Q: The target is a DUF2312 domain-containing protein from Rhodobacterales: MSELSNTQKRELIYVSERIKEIAVEKARLEEIRDTLDAGTKDLTESERRQRIYAVERLRRLDDERVEALALRRSYLDDA

The starting antibody Fv, with its heavy chain (HC) and light chain (LC) each numbered sequentially, is: VH: QVQLVQSGAEVKKPGASVKLSCKASGYKFKFFYLHWVRQAPGQSLEWLGWINPNSGETQYSQKFQDRVTITRDTSARTSYMELSSLRSGDTAVYFCARGSFFGRPGILDYWGKGTLVTVSS VL: DIQMTQSPDSLAVSLGERATINCKSSQSLLDFLSGTNYLAWYQQKPGQPPKVLIYWASKRDSGVPDRFSASGSGTDFTLTISSLQAADVAVYYCHQTYQSPLTFGQGTKVEIK

Co-folded model of the target and the binder:
Amino acid sequence: MSELSNTQKRELIYVSERIKEIAVEKARLEEIRDTLDAGTKDLTESERRQRIYAVERLRRLDDERVEALALRRSYLDDA
Amino acid sequence: QVQLVQSGAEVKKPGASVKLSCKASGYKFKFFYLHWVRQAPGQSLEWLGWINPNSGETQYSQKFQDRVTITRDTSARTSYMELSSLRSGDTAVYFCARGSFFGRPGILDYWGKGTLVTVSS
Amino acid sequence: DIQMTQSPDSLAVSLGERATINCKSSQSLLDFLSGTNYLAWYQQKPGQPPKVLIYWASKRDSGVPDRFSASGSGTDFTLTISSLQAADVAVYYCHQTYQSPLTFGQGTKVEIK
Repeated sequence: MSELSNTQKRELIYVSERIKEIAVEKARLEEIRDTLDAGTKDLTESERRQRIYAVERLRRLDDERVEALALRRSYLDDA
Repeated sequence: QVQLVQSGAEVKKPGASVKLSCKASGYKFKFFYLHWVRQAPGQSLEWLGWINPNSGETQYSQKFQDRVTITRDTSARTSYMELSSLRSGDTAVYFCARGSFFGRPGILDYWGKGTLVTVSS
Repeated sequence: DIQMTQSPDSLAVSLGERATINCKSSQSLLDFLSGTNYLAWYQQKPGQPPKVLIYWASKRDSGVPDRFSASGSGTDFTLTISSLQAADVAVYYCHQTYQSPLTFGQGTKVEIK
């Protein structure tokens, strides 16, 4: 019925690319977390902060992915 | 034609509260965070917080956390910001701005014209 | 909080000449995951809201003239106006979007000499 505006088309491209970036970023964060968890020593303060960051960021990326997929679907349904 | 239309100027006395509105149009309201930013006369910009219009989740600057409340009405595509216990230092223009969705908060790509709040005895 | 410090506070430049504004953050704004610097530049003219010029330290927003460019990484960032025009008289702000609270620099006023 209605077509996407030029602004909406750019937003669809950006959100689609963001979904791909999220997958890459999650893989990097999972590697960091898993590497720190596999060690046999207590973590340094720096390593502890890094692990906390990775876990928190992973949760935020999961939430972002859900919203990004919903936005993309909304644009594709409008097309 | 993303637009953010803000409510009119307010004059308040110390100790009062103010509630400002920001009506959005031209984009999918629930998918973009709305930020509130103020600017005192002759000074820099100061971030107050954001709201996720879909969930209602907010984050506030620690400086304002005990006095600011940001809300929204999704059906009206409107965000509200309430600041309580006003003092003369709260005299400023209050802006709402659309945040970028793309996983990186704080790129404020569309701004309202601002609402002047004057706090005087 | 990440402090953002701009220099100079004000700058007078002849029409057609180059204007350079510096911004320094108290912490790195570089995200190791994406390689992105979470730094934006805004232009604000009297009586108007800010307008984004540059995002992610170096990317021009749509419709921003080519005479605006920006560079930098980590803690040191630069905005350049290659040939100042009358329309560029404004206050310019850097803004970090790396962590809450999202802080702005104090601003740099650009005037015609």

A: All the structures and outcomes here are computed predictions, untested by experiment.

Q: Following LC Y98→F, how does the mutant compare with the starting design?

A: It is predicted to bind comparably. Neither ring makes a lasting contact with the target from this CDR-L3 position, so the hydroxyl seems to matter little. The starting design remains the baseline.

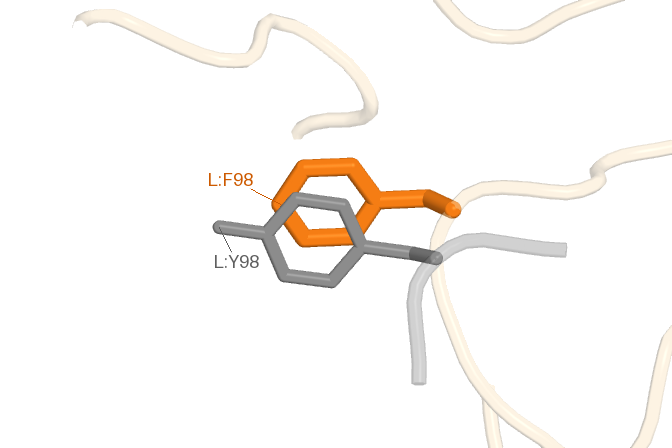
LC Y98→F, with no target residue near enough to draw; close-ups show the old side chain in gray, the new in orange and any target residues in blue. The close-ups each come from a single predicted structure, whose polar contacts are dashed; the description keeps to bonds found in a majority of the models.

Q: Is HC F101→K a favourable change for binding?

A: Yes, the prediction is favourable. The phenylalanine in CDR-H3 rests against target V15 and L71. Lysine trades those contacts for a salt bridge to target E67, which the neighbouring HC F102 now touches too. Pairing with that acid appears to be worth more than the hydrophobic contact given up. This mutant becomes the baseline.

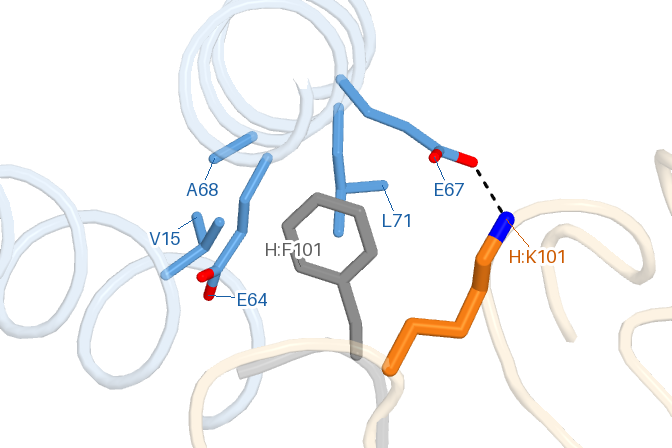
HC F101→K beside target V15, E64, E67, A68 and L71.

Q: Is the LC L33→D mutant an upgrade or a downgrade?

A: A predicted downgrade. The leucine in CDR-L1 lies against target E25, R28, L29 and R57, with a backbone hydrogen bond to R28. Aspartate instead forms a salt bridge with target R28 and both touches and hydrogen-bonds to target Y53, while HC F102 loses contact with target R18. The new polar bonds may not repay the lost packing and the cost of stripping water from a charge. Leucine stays.

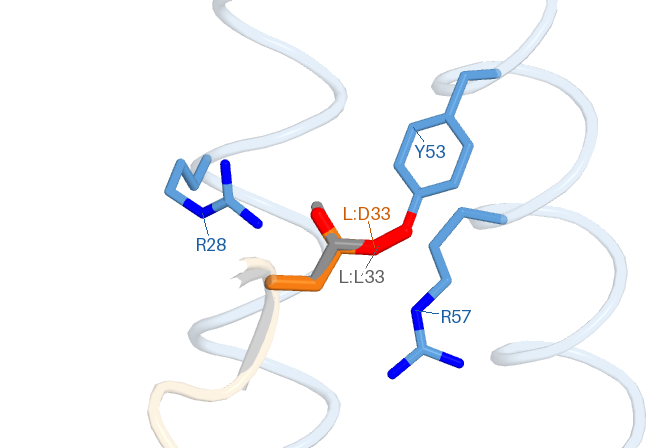
LC L33→D near target R28, Y53 and R57, with the old binder overlaid on the new pose.

Q: How does binding after HC F32→Y compare with the baseline?

A: It is expected to be worse. The phenylalanine in CDR-H1 leans on target E11. Tyrosine hydrogen-bonds to target E11 and Y75, and its packing shifts to L71. Those contacts look reasonable and do not explain the decline, though a partly buried hydroxyl can cost as much as its bonds return. The change is dropped.

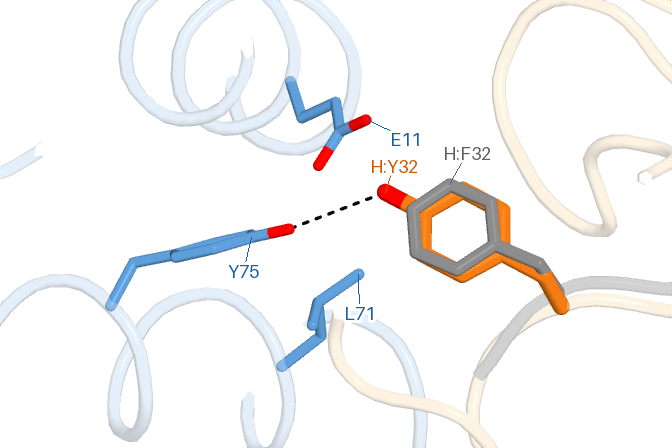
HC F32→Y with target E11, L71 and Y75.

Q: Would HC G103→S be favourable?

A: No, it is modelled as unfavourable. The backbone of this CDR-H3 glycine hydrogen-bonds to target E64. Serine loses that bond and sits against target Y14, which suggests the loop settles differently for little return. The baseline keeps glycine.

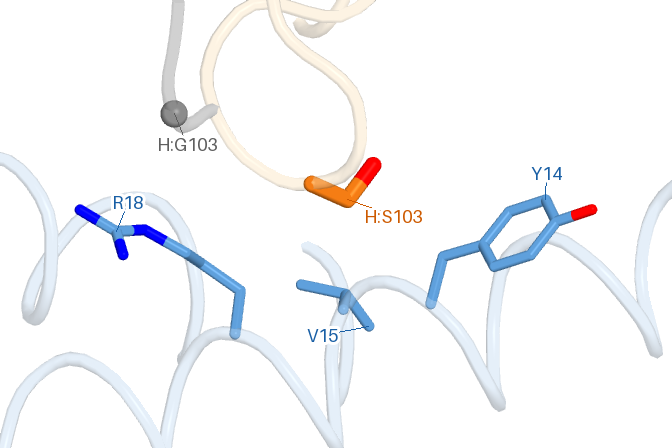
HC G103→S near target Y14, V15 and R18, with the old binder superimposed on the new pose.

Q: Does HC R98→T upgrade or downgrade the binder?

A: It is a computed downgrade. The arginine in CDR-H3 forms a salt bridge with target E11, despite lying near the positive target R10. Threonine has no stable contact. The bridge from HC K101 to target E67 also goes, as does the contact of LC L33 with target E25. HC F102 gains contact with target Y14 and LC D31 a hydrogen bond to target Y53, but these apparently cannot replace the charge pairs. Arginine is retained.

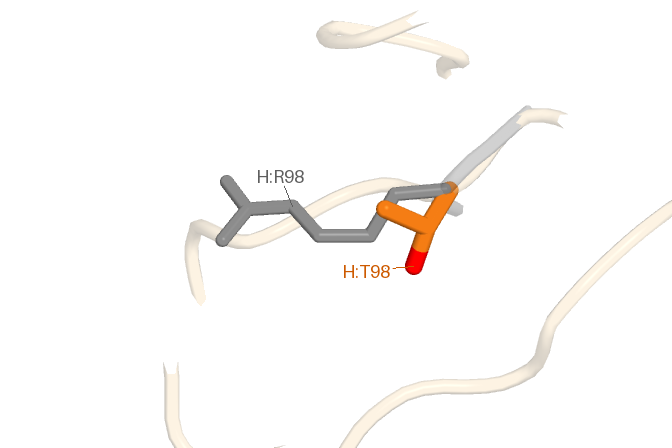
HC R98→T, with the old binder laid over the new pose and no target residue near enough to draw.

Q: Following HC K28→V, how does the mutant compare?

A: Its predicted binding is far worse. The lysine in CDR-H1 runs along target L71, S74 and Y75, hydrogen-bonding to S74 and forming a salt bridge with D78. The valine mutant cannot be placed reliably on the target, so its contacts are unknown. A short, uncharged side chain plausibly removes an anchor that needs both reach and charge. The baseline stands.

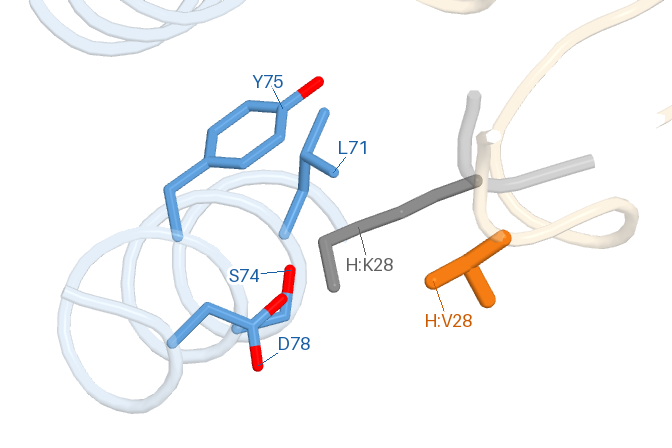
HC K28→V with target L71, S74, Y75 and D78.

Q: Is HC F102→V a favourable change?

A: Yes, it is predicted to be favourable. This CDR-H3 phenylalanine touches target V15, R18, E64, E67, A68 and L71, and its backbone hydrogen-bonds to target Y14. Valine keeps only target V15, E64, E67 and A68. No new contact accounts for the gain, but a compact side chain may fit between these helical residues with less crowding. It joins HC K101 in the baseline.

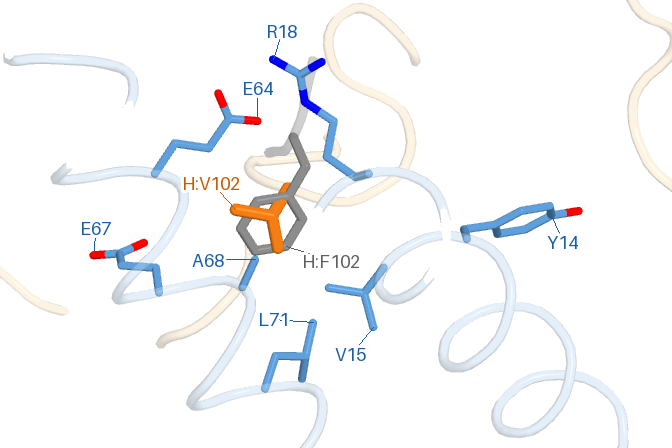
HC F102→V among target Y14, V15, R18, E64, E67, A68 and L71.

Q: Is LC L33→A an upgrade or a downgrade?

A: A predicted upgrade. In the current baseline, leucine contacts target E25, R28, L29 and R57. Alanine still touches target L29, and its backbone hydrogen-bonds to target R28 and Y53. The small methyl group probably lets the CDR-L1 backbone settle against the target without bringing in a charge, as aspartate does. This change is carried forward too.

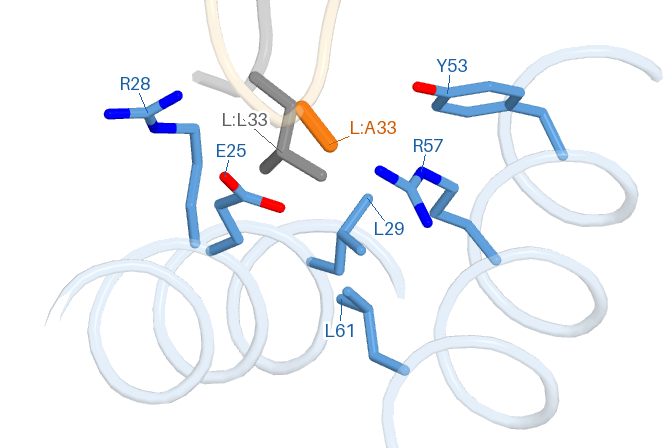
LC L33→A with target E25, R28, L29, Y53, R57 and L61.

Q: With LC A33→H, how does binding compare with that new baseline?

A: It is computed to be far worse. Histidine touches only target Y53, giving up alanine's backbone hydrogen bonds and its contact with target L29. The neighbours suffer too: LC F32 loses target I32 and Y53, and LC S34 loses target E25. The bulky, polar ring seems to dislodge the loop. Alanine stays.

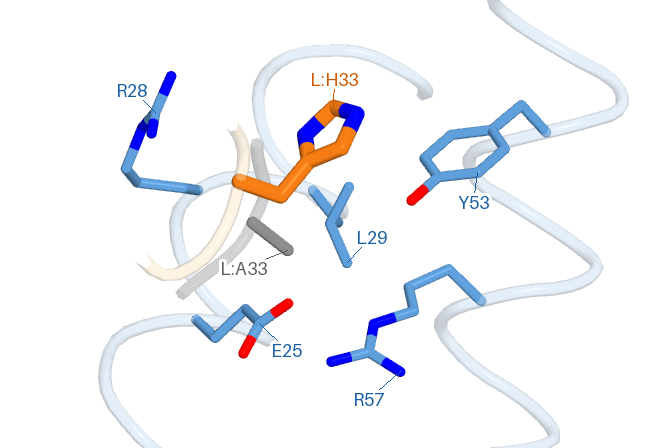
LC A33→H beside target E25, R28, L29, Y53 and R57.

Q: Does HC R104→V count as favourable?

A: No, the prediction is strongly unfavourable. The arginine in CDR-H3 lies against target Y14, which valine only grazes. Elsewhere, HC K28, F32 and V102 lose contact with target L71, E11 and E64, respectively. In exchange, HC F31 reaches target S74, HC V102 reaches target R18, and the HC G103 backbone bonds to target E64. A long side chain against the tyrosine may help seat the whole heavy chain. The change is dropped.

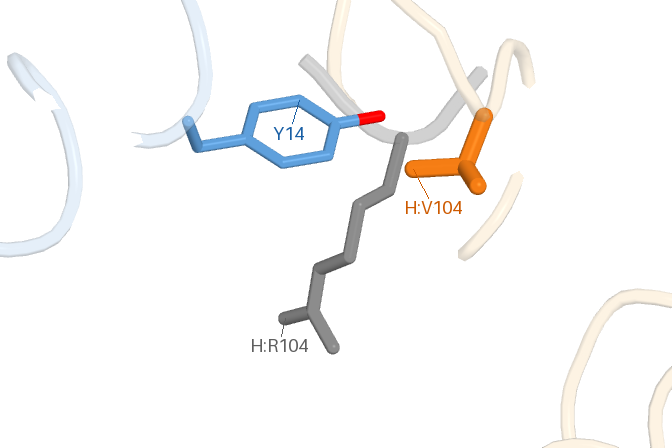
HC R104→V near target Y14, with the old binder overlaid on the new pose.

Q: Is the LC S62→T mutant a step up or down?

A: Neither; it is modelled as a sideways move. Both residues touch target R10 from CDR-L2. Threonine adds a hydrogen bond to target Y14, which may merely replace one with water. The baseline keeps serine.

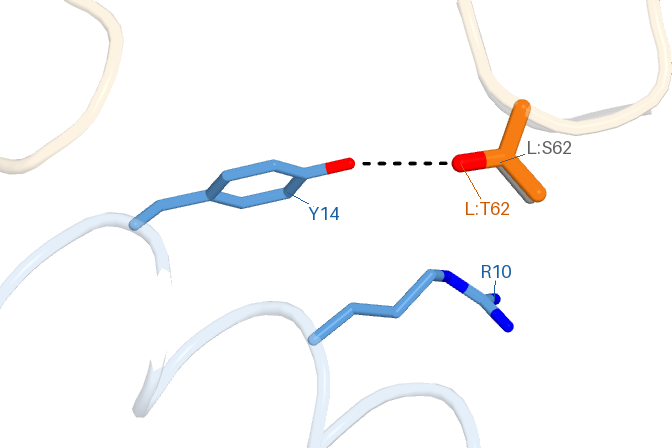
LC S62→T with target R10 and Y14.

Q: Following LC Y55→R, how does the binder compare?

A: It is expected to bind worse. This framework tyrosine only brushes target Y14, and arginine holds no consistent contact. Yet the heavy chain's contacts shift: HC K28 loses target L71, HC F32 moves from target E11 to L71, HC V102 swaps target E64 for R18, and HC F31 gains target S74. The tyrosine may support the binding loops indirectly, and it is retained.

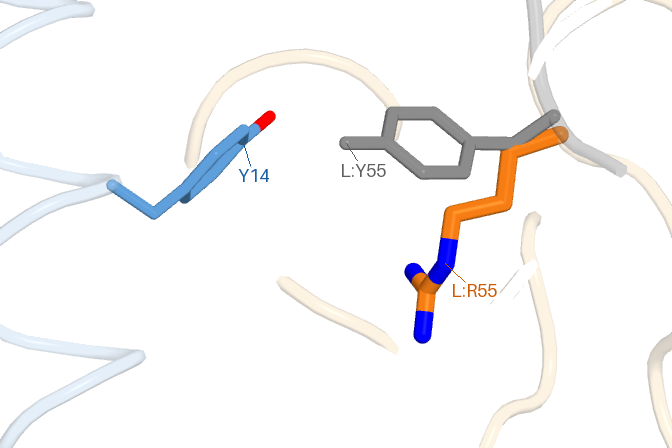
LC Y55→R near target Y14.

Q: Is LC Y98→L favourable for binding?

A: It is predicted to be neutral. Leucine, like tyrosine and phenylalanine, finds no lasting partner on the target, so this CDR-L3 position does not appear to need a ring. The baseline is unchanged.

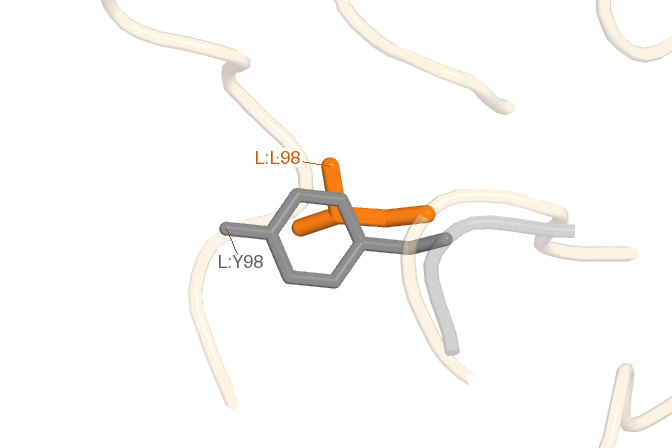
LC Y98→L, with no target residue close enough to show.

Q: Is LC S34→Q an upgrade or a downgrade?

A: Neither; computed binding is about the same. Serine and glutamine both rest against target E25 from CDR-L1, and the longer side chain picks up nothing new. Serine stays.

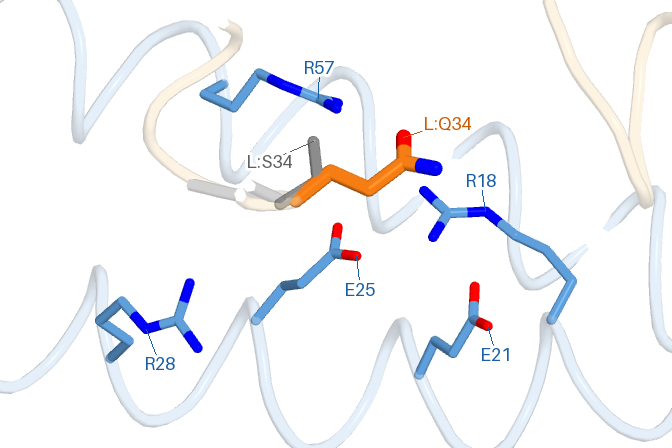
LC S34→Q among target R18, E21, E25, R28 and R57.

Q: After HC G103→L, how does the mutant compare with the baseline?

A: It is predicted to bind comparably. In this baseline, glycine only skims target Y14, V15 and R18, whereas leucine nestles against target E11, Y14, V15 and L71. HC R104 gains a hydrogen bond to target Y14 and HC P105 reaches target R18, but HC F32 loses target E11. That loss, or the cost of replacing a flexible glycine, may cancel the added packing. Glycine is kept.

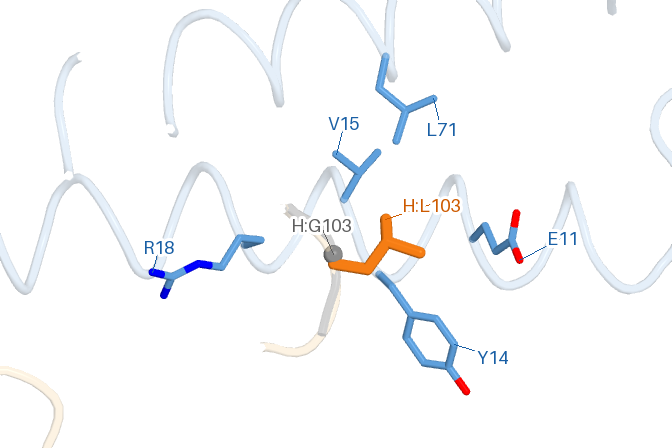
HC G103→L with target E11, Y14, V15, R18 and L71.

Q: Which design is best overall?

A: The one carrying HC F101→K + HC F102→V + LC L33→A. It is predicted to bind far better than the starting design, with moderate confidence in the modelled interface. Its sequence is: VH: QVQLVQSGAEVKKPGASVKLSCKASGYKFKFFYLHWVRQAPGQSLEWLGWINPNSGETQYSQKFQDRVTITRDTSARTSYMELSSLRSGDTAVYFCARGSKVGRPGILDYWGKGTLVTVSS VL: DIQMTQSPDSLAVSLGERATINCKSSQSLLDFASGTNYLAWYQQKPGQPPKVLIYWASKRDSGVPDRFSASGSGTDFTLTISSLQAADVAVYYCHQTYQSPLTFGQGTKVEIK

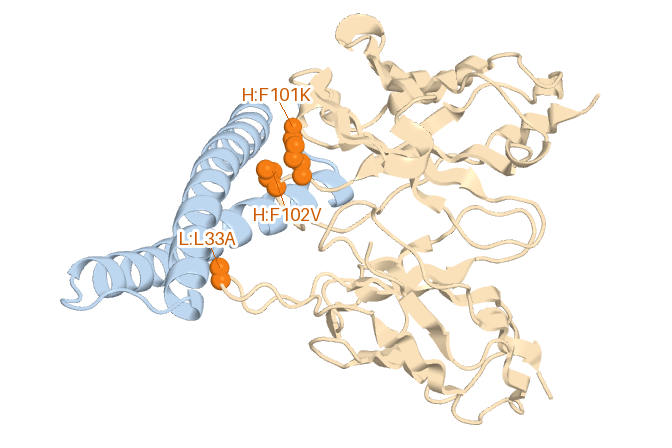
The whole final complex, with the target in pale blue, the binder in pale orange and the side chains of HC F101→K + HC F102→V + LC L33→A as orange spheres.

Q: What does this target want from a binder?

A: The predictions favour long, positive side chains facing the acids on its helices: HC K28 at target D78, HC R98 at target E11 and HC K101 at target E67. They also favour keeping HC R104 against target Y14, phenylalanine at HC 32 and the framework tyrosine at LC 55.

Small nonpolar residues do best at HC 102, where valine fits beside target E64, E67 and A68, and at LC 33, where alanine's backbone bonds to target R28 and Y53. HC F31 on target A70 and L71, LC F32 on target I32 and Y53, and LC D31 at target Y53 and R57 also form part of the modelled interface, though no mutant tests them.

The predictions argue against replacing HC K28, R98 or R104 with short, uncharged residues, putting aspartate or histidine at LC 33, or putting serine at HC 103. The changes tried at LC 34, 62 and 98 make little difference, and extra contacts alone are no guarantee of better predicted binding.